Nanobody changes against an alphaproteobacterial acyl-CoA thioesterase

The nanobody covers a mixed surface on the target, an acyl-CoA thioesterase from Alphaproteobacteria. Helix faces, neighboring strands and short loops meet there, placing tryptophans and leucines beside acidic side chains, an arginine and a histidine. The structures and the binding outcomes described here were all computed; none was measured.

Target sequence, possibly one domain of the enzyme: MTALATSFETAFLHTQAVEEDDIDFMGHVNNLVYLRWAGEMAERHWQAVASDDLQAAGLWVVLRHEIDYLRELKRGEEVELRTWVDPVKGVRCPRHVDIRKAGADKPSARVLTTWTFIDAETHRPKRLPPEMKALFGM

Starting nanobody sequence: QVQLVESGGGLVQVGGSLRLSCVVSGSVFSLLNIGWYRQAPGKRREMVADIDTGGIPFYAGSVKGRFTISRDNAKKTSYLQMNNVKPEDTGVYYCRLGQMGYYWGQGTQVTVSS

Predicted starting complex, target first:
Amino acid sequence: MTALATSFETAFLHTQAVEEDDIDFMGHVNNLVYLRWAGEMAERHWQAVASDDLQAAGLWVVLRHEIDYLRELKRGEEVELRTWVDPVKGVRCPRHVDIRKAGADKPSARVLTTWTFIDAETHRPKRLPPEMKALFGM
Amino acid sequence: QVQLVESGGGLVQVGGSLRLSCVVSGSVFSLLNIGWYRQAPGKRREMVADIDTGGIPFYAGSVKGRFTISRDNAKKTSYLQMNNVKPEDTGVYYCRLGQMGYYWGQGTQVTVSS
């Protein structure tokens, strides 16, 4: 069983180019695009680690995004996206996404997203099944 | 049991318009992102549009300016308005609900004829 990444150094990595549609009228990556990329990283990481049964076990909902906009990303640049998780805190599952120009020492954006797992019928927070908890290194 | 049912597909002439609907069973609709994907014969399923719980849309570059996604939480429905359609818009259109873990519809065929 493969666990989720838990640090920047062991992060789940994806590299992609900035596309023309990611750019706002000022020539830089649109602020909302960073949120989309962060969500896509969570999806990629979860799909890479979680079995089909665990992916079907419930629903993930975002409670909160916190974003630091630190450096611009421009048309045509290659972007490194790294994601990892913190230990689960009750029903809260914090996830980090670091977004930076390929090869850069410093991030362009840092995203912290608080996820929670809910029951699809009741919409109430649901404790992670033991097999799912194991993916978080618990 | 969340189910997604697409409708509104069919034959449309190049340059024409078509409106797709995705009705979702279940009260979870308003808590999750909903999006539209399409698959042409012999190609991978690709994102067309997505709309988050706050109503912020995202579009594939190939449809931006021509397609509009919306959602109506009261009706548990997402709409995809397809304007100025092109032959490359032909395919099966699927709706998808979720962020990490997804429900998919069965799909509705859209065929653009010259």

Residues are numbered sequentially along each chain, not by an antibody scheme. In the starting nanobody, CDR3 did much of the work. Its Met100 sat among the target's Ala42, Trp46, Trp60 and Trp115, while Arg96 formed a salt bridge with target Glu43. CDR1 lay near target Leu59 and His123, and Phe58 in CDR2 packed against target Arg36. This was the first current lead.

The first design combined S27L and L31I in CDR1. Ser27 had hydrogen-bonded to target His123 through both its backbone and its side chain, and Leu31 packed against the same histidine. Predicted binding was reduced, so the current lead stayed in place. Neither new residue was placed with confidence. One likely factor is that leucine cannot replace the hydrogen bond of the serine side chain.

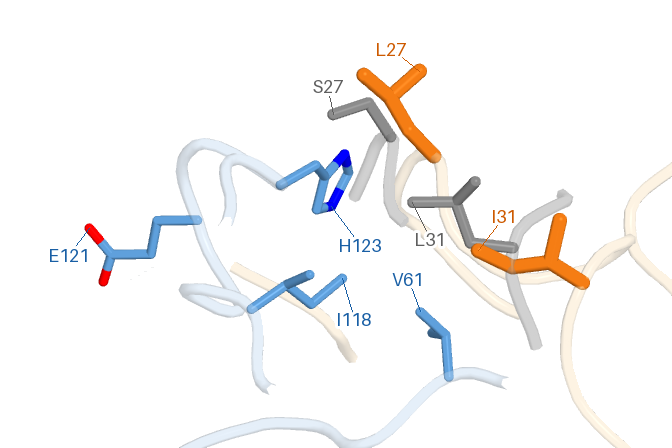
S27L and L31I near target Val61, Ile118, Glu121 and His123, with old side chains gray, new ones orange and target residues blue. Throughout, dashed lines are the polar contacts of just the one model drawn; a bond that most other predictions lack is treated as absent in the text.

The next design carried R96Y and Y103L in CDR3. Arg96 had paired with target Glu43, and Tyr103 had packed on target Leu59. Predicted affinity fell sharply, and the current lead was kept. The model offered no reliable position for either replacement. Losing the positive charge opposite Glu43 may have contributed, though the pair does not separate the two effects.

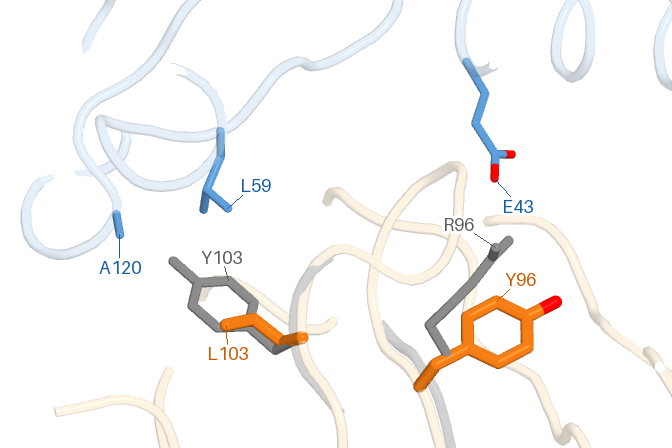
R96Y and Y103L laid onto the earlier design's pose, with target Glu43, Leu59 and Ala120.

Another CDR3 design joined Q99G to Y103K. Gln99 had packed against target Trp115, and Tyr103 against target Leu59. The combination was computed to be unfavorable, and the current lead did not change. The new contacts could not be assigned with confidence. Lysine puts a charged, flexible chain where an aromatic ring had met a leucine, which may be part of the reason.

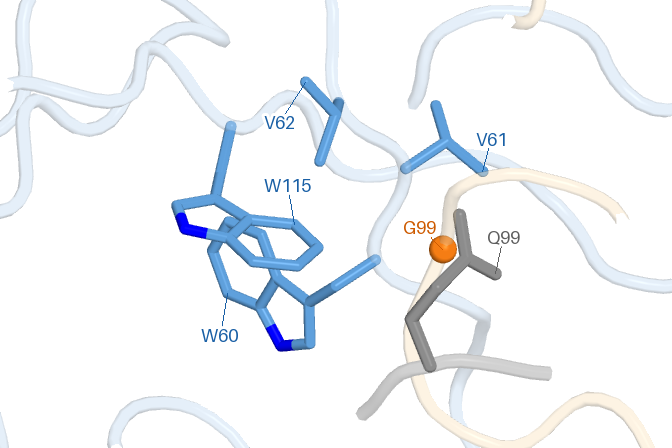
Q99G in CDR3, with target Trp60, Val61, Val62 and Trp115.

L31Y and F58Y were then tried together. The old Leu31 packed on target His123, and Phe58 on target Arg36. The pair was predicted to weaken binding and was not carried forward. No trustworthy arrangement emerged for either tyrosine. The larger, more polar side chain at position 31 may have fitted poorly beside the histidine, but the design does not isolate it.

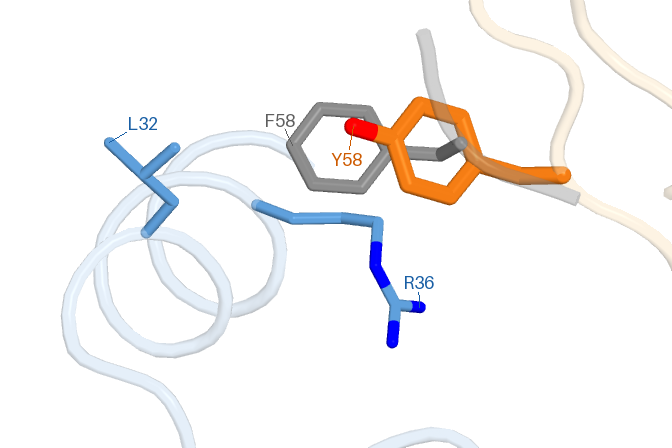
F58Y in CDR2, with target Leu32 and Arg36.

M100I and G101N changed neighboring CDR3 residues. Met100 occupied the apolar pocket formed by target Ala42, Trp46, Trp60 and Trp115, while Gly101 made only slight contact with Trp46. Predicted binding was improved, and this design became the current lead. Ile100 kept the whole pocket and added contact with target Glu43. The Asn101 side chain hydrogen-bonded to the backbone of target Gln55, Gly58 and Trp60, and packed on Leu59. These gains probably outweighed the loss of Val28's backbone hydrogen bond to His123 and of the Arg96–Glu43 salt bridge.

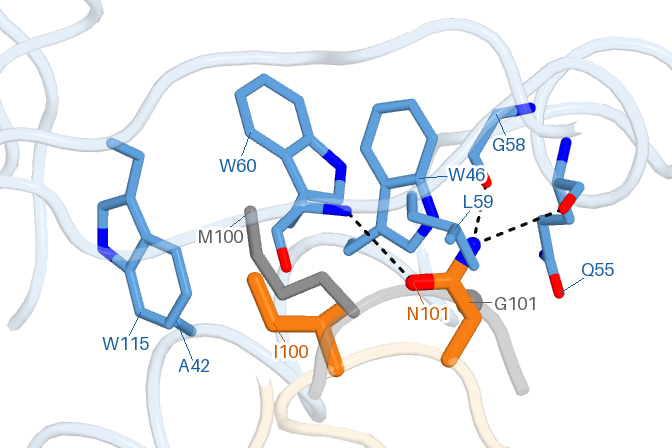
M100I and G101N, with target Ala42, Trp46, Gln55, Gly58, Leu59, Trp60 and Trp115.

On that background, I100E was paired with Y102W. Ile100 filled the tryptophan-lined pocket, and Tyr102 both packed on and hydrogen-bonded to target Glu43. Predicted affinity dropped heavily, leaving the current lead as it was. Neither new side chain had a dependable pose. A negative charge at position 100 is a plausible problem, since the pocket is largely apolar and has Glu43 at its edge.

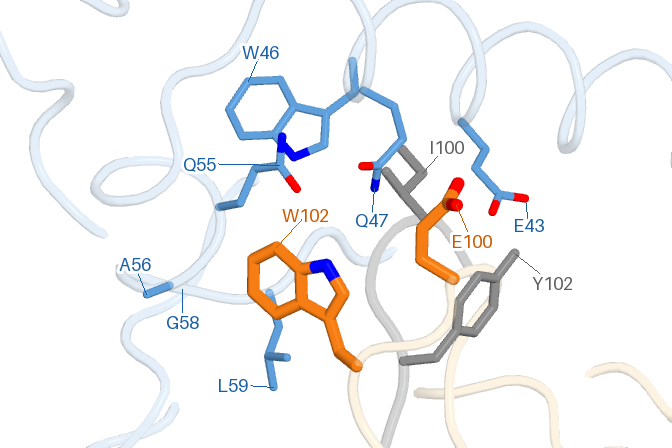
I100E and Y102W laid onto the earlier design's pose, with target Glu43, Trp46, Gln47, Gln55, Ala56, Gly58 and Leu59.

The following design held Q99W and N101G. Gln99 packed on target Trp115, while Asn101 supplied the side-chain hydrogen bonds to the target backbone and packed on Leu59. The pair was predicted to be severely damaging, and the current lead was retained. Its contacts could not be modelled confidently. Tryptophan is much bulkier than glutamine and may have crowded this part of the interface.

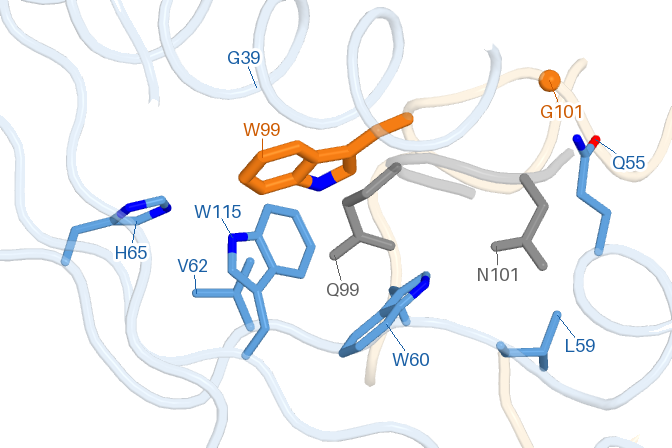
Q99W and N101G laid onto the earlier design's pose, with target Gly39, Gln55, Leu59, Trp60, Val62, His65 and Trp115.

I100V and Y102F made a subtler pair. Ile100 still lay in the apolar pocket, and Tyr102 still packed on and hydrogen-bonded to target Glu43. Even so, predicted binding was greatly reduced, and the design was set aside. No secure pose was available for comparison. Phenylalanine lacks the tyrosine hydroxyl and so cannot make that hydrogen bond, which may explain some of the loss.

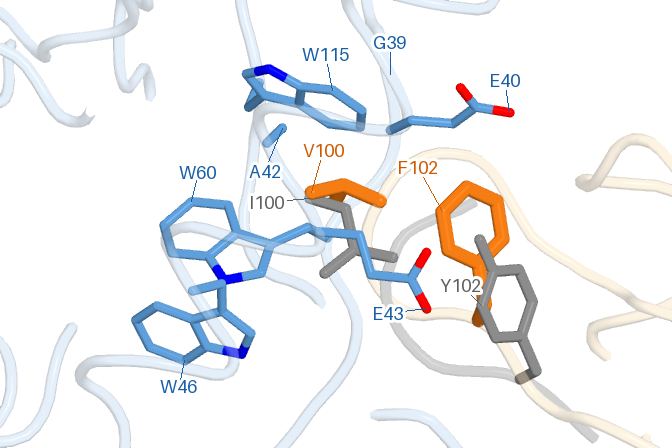
I100V and Y102F, with target Gly39, Glu40, Ala42, Glu43, Trp46, Trp60 and Trp115.

L32A in CDR1 was combined with N101Q in CDR3. The binder's Leu32 only grazed target Leu59, Trp60 and Val61, whereas Asn101 was hydrogen-bonded to the target backbone and packed on Leu59. Predicted affinity fell by a large margin, and the current lead remained. The model did not settle on contacts for either new residue. Glutamine is longer than asparagine and may not have preserved the same hydrogen bonds.

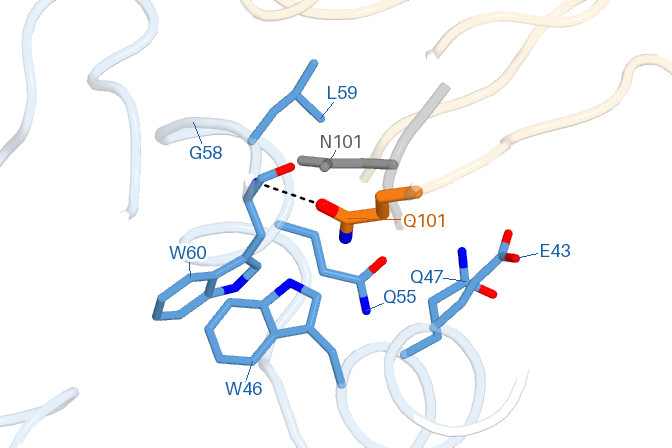
N101Q, with target Glu43, Trp46, Gln47, Gln55, Gly58, Leu59 and Trp60.

A related design used L32P and N101S, replacing the same lightly touching leucine and the same hydrogen-bonding asparagine. It was computed to be strongly unfavorable, and nothing was carried forward. Again, the new arrangement was too uncertain to read. Proline restricts the backbone and could have disturbed CDR1, although the serine change came with it and may share the blame.

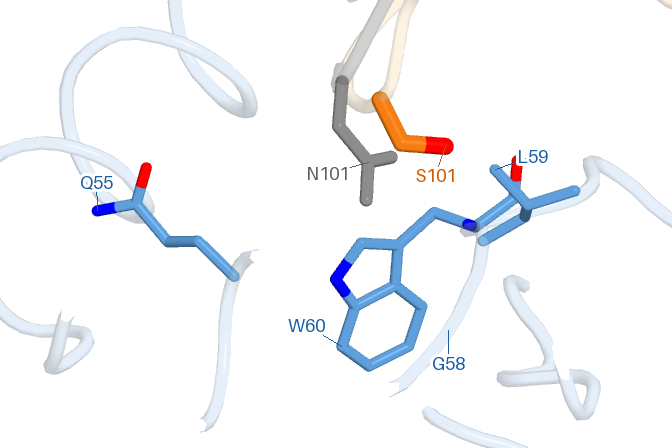
N101S laid onto the earlier design's pose, with target Gln55, Gly58, Leu59 and Trp60.

N33Q in CDR1 and P57S in CDR2 altered two residues with no steady target contact. The pair was predicted to strengthen binding and became the current lead. Gln33 and Ser57 made no steady contact with the target either. The contacts therefore do not explain the improvement, and neither change can be credited on its own.

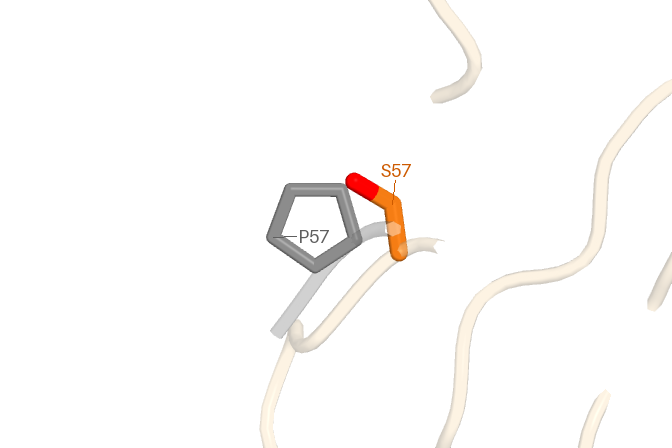
P57S in CDR2, with no target residue close enough to be drawn.

I100V returned in a new pairing, with N101G. Ile100 filled the pocket around target Trp46, Trp60 and Trp115 and made a backbone hydrogen bond to Gln47. Asn101 hydrogen-bonded to the backbone of Gln55 and Gly58 and packed on Leu59. Predicted affinity rose, and the design became the current lead. Val100 kept every packing partner and gained a backbone-to-backbone hydrogen bond with target Trp60. Gly101 was left with only faint contacts. Elsewhere, Asp50 formed a salt bridge with target Arg36, and Gln99 moved from Trp115 to Gly39 and Glu43. Tyr102 lost its contacts with Glu43, so those were not indispensable here. The retained apolar packing and the new charge pair probably helped offset the losses.

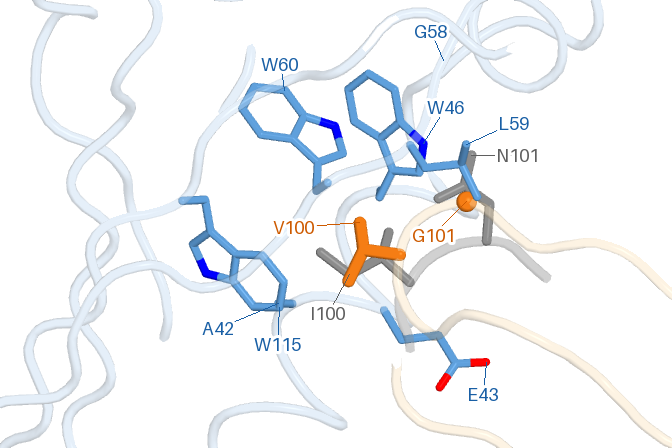
I100V and N101G, with target Ala42, Glu43, Trp46, Gly58, Leu59, Trp60 and Trp115.

D50P and F58Y came next, both in CDR2. Asp50 held the salt bridge with target Arg36, and Phe58 packed on target Leu32, Val33 and Arg36. Predicted binding was essentially unchanged, so the current lead was kept. Pro50 had no steady target contact, and Tyr58 packed only on Arg36, while the binder's Leu32 gained packing on target Leu59. That gain may have balanced the lost contacts.

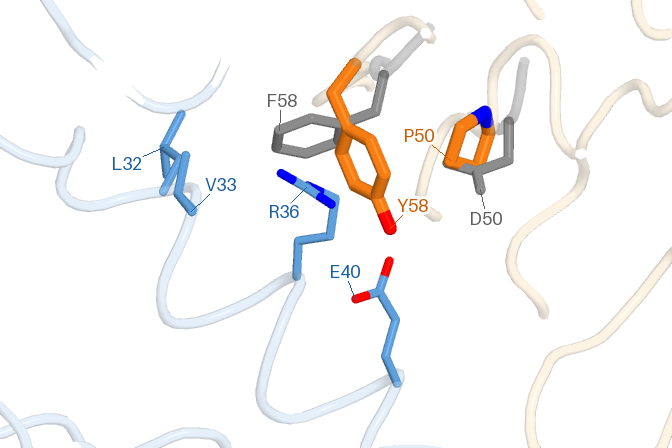
D50P and F58Y, with target Leu32, Val33, Arg36 and Glu40.

D50S was then joined to V100R. Asp50 was again the partner of target Arg36, and Val100 sat in the apolar pocket with its backbone bonded to Trp60. The pair was predicted to be highly damaging, and the current lead stood. No pose was firm enough to interpret. Placing a long, charged arginine in a pocket that had held apolar side chains is the more likely difficulty, but D50S was not tested separately.

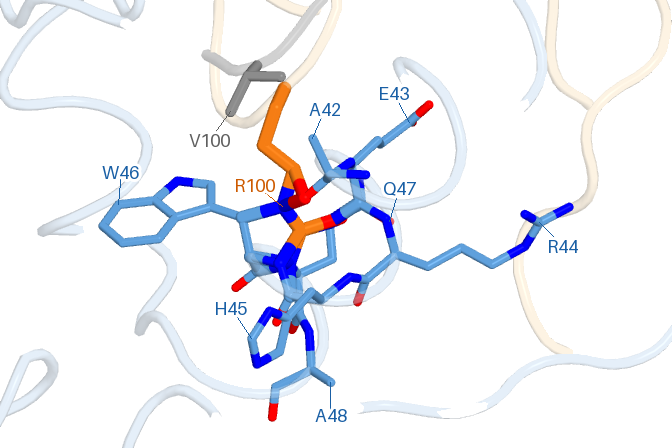
V100R, with target Ala42, Glu43, Arg44, His45, Trp46, Gln47 and Ala48.

F58M and L97I followed. Phe58 packed on target Leu32, Val33 and Arg36, and Leu97 lightly touched target Leu59. Predicted binding was markedly reduced, and the design was not adopted. Met58 kept only Arg36, and Ile97 had no steady contact. Ser27 regained a hydrogen bond to His123, and the binder's Leu32 packed on target Leu59 and Val61. Against this, Ile56 lost its packing on target Leu32, and Tyr103 lost hydrogen bonds to the Ala120 backbone and to His123. The loss of those polar contacts may have mattered most.

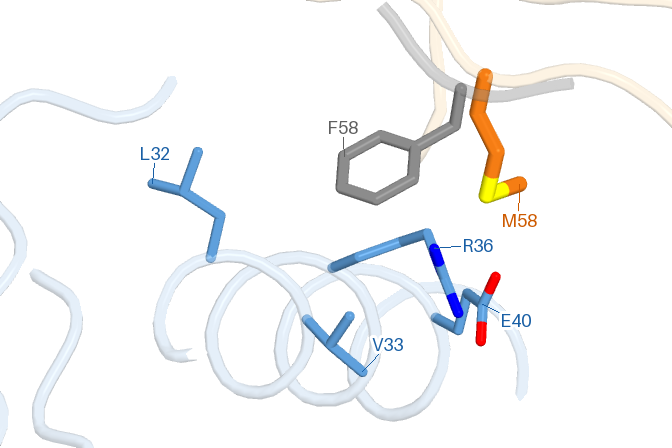
F58M in CDR2, with target Leu32, Val33, Arg36 and Glu40.

D50Y and G54A again altered CDR2. Asp50 made the salt bridge with target Arg36, while Gly54 had no steady contact. The pair was predicted to be advantageous and became the current lead. Tyr50 exchanged the salt bridge for packing on Arg36, Ala54 still touched nothing steadily, and Phe58 lost its contact with Val33. The broad tyrosine ring probably suits the arginine side chain, though G54A may also have contributed.

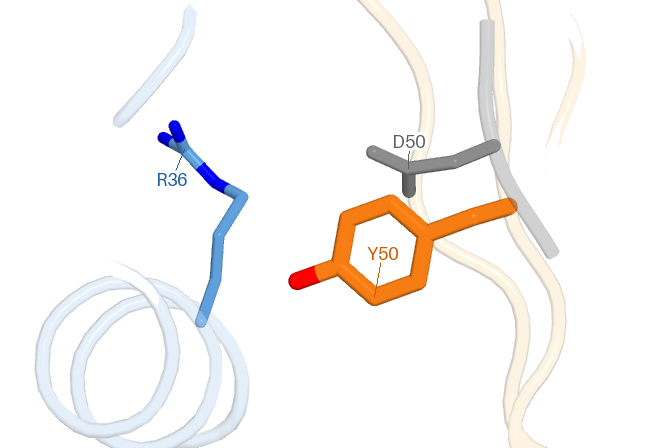
D50Y in CDR2, with target Arg36.

The overall best was this D50Y and G54A design, with a large predicted improvement over the start. It differs from the starting nanobody by N33Q, D50Y, G54A, P57S and M100V; position 101 is glycine again.

Final nanobody sequence: QVQLVESGGGLVQVGGSLRLSCVVSGSVFSLLQIGWYRQAPGKRREMVAYIDTAGISFYAGSVKGRFTISRDNAKKTSYLQMNNVKPEDTGVYYCRLGQVGYYWGQGTQVTVSS

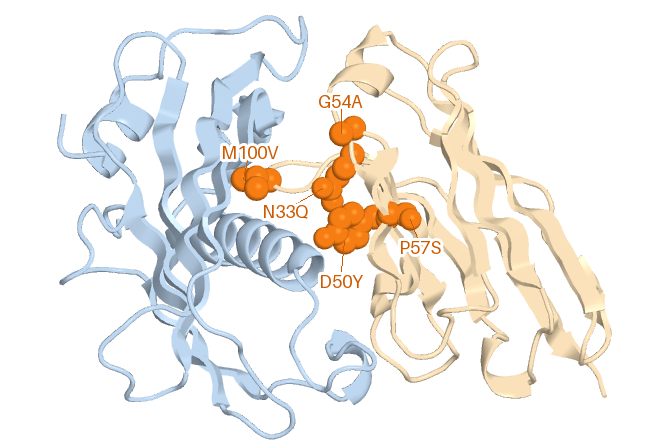
The whole final complex, with the target pale blue, the binder pale orange and the side chains that differ from the start shown as orange spheres.

For this target, the predictions favor a compact apolar side chain at binder position 100, set among Ala42, Trp46, Trp60 and Trp115. Methionine, isoleucine and valine all packed there, while the designs with glutamate or arginine fared much worse, each alongside a second change. Position 101 depends on its neighbors: asparagine and glycine each appeared in improved designs, so its hydrogen bonds are useful but not essential.

Around target Arg36, the predictions favor aromatic side chains at positions 50 and 58. The Asp50 salt bridge seems replaceable, and Tyr58 was tolerated beside D50P, whereas methionine at 58 came with a large loss. Arg96 opposite Glu43, Gln99 near Gly39 and Glu43, and Tyr103 near Leu59, Ala120 and His123 are best kept, since every design replacing them lost predicted affinity. The same caution applies to Ser27, Leu31 and Leu32 in CDR1 and to Tyr102, although paired changes leave their separate weights uncertain. Positions 33, 54 and 57 show that residues without steady target contacts can belong to improved designs, for reasons the contacts do not reveal.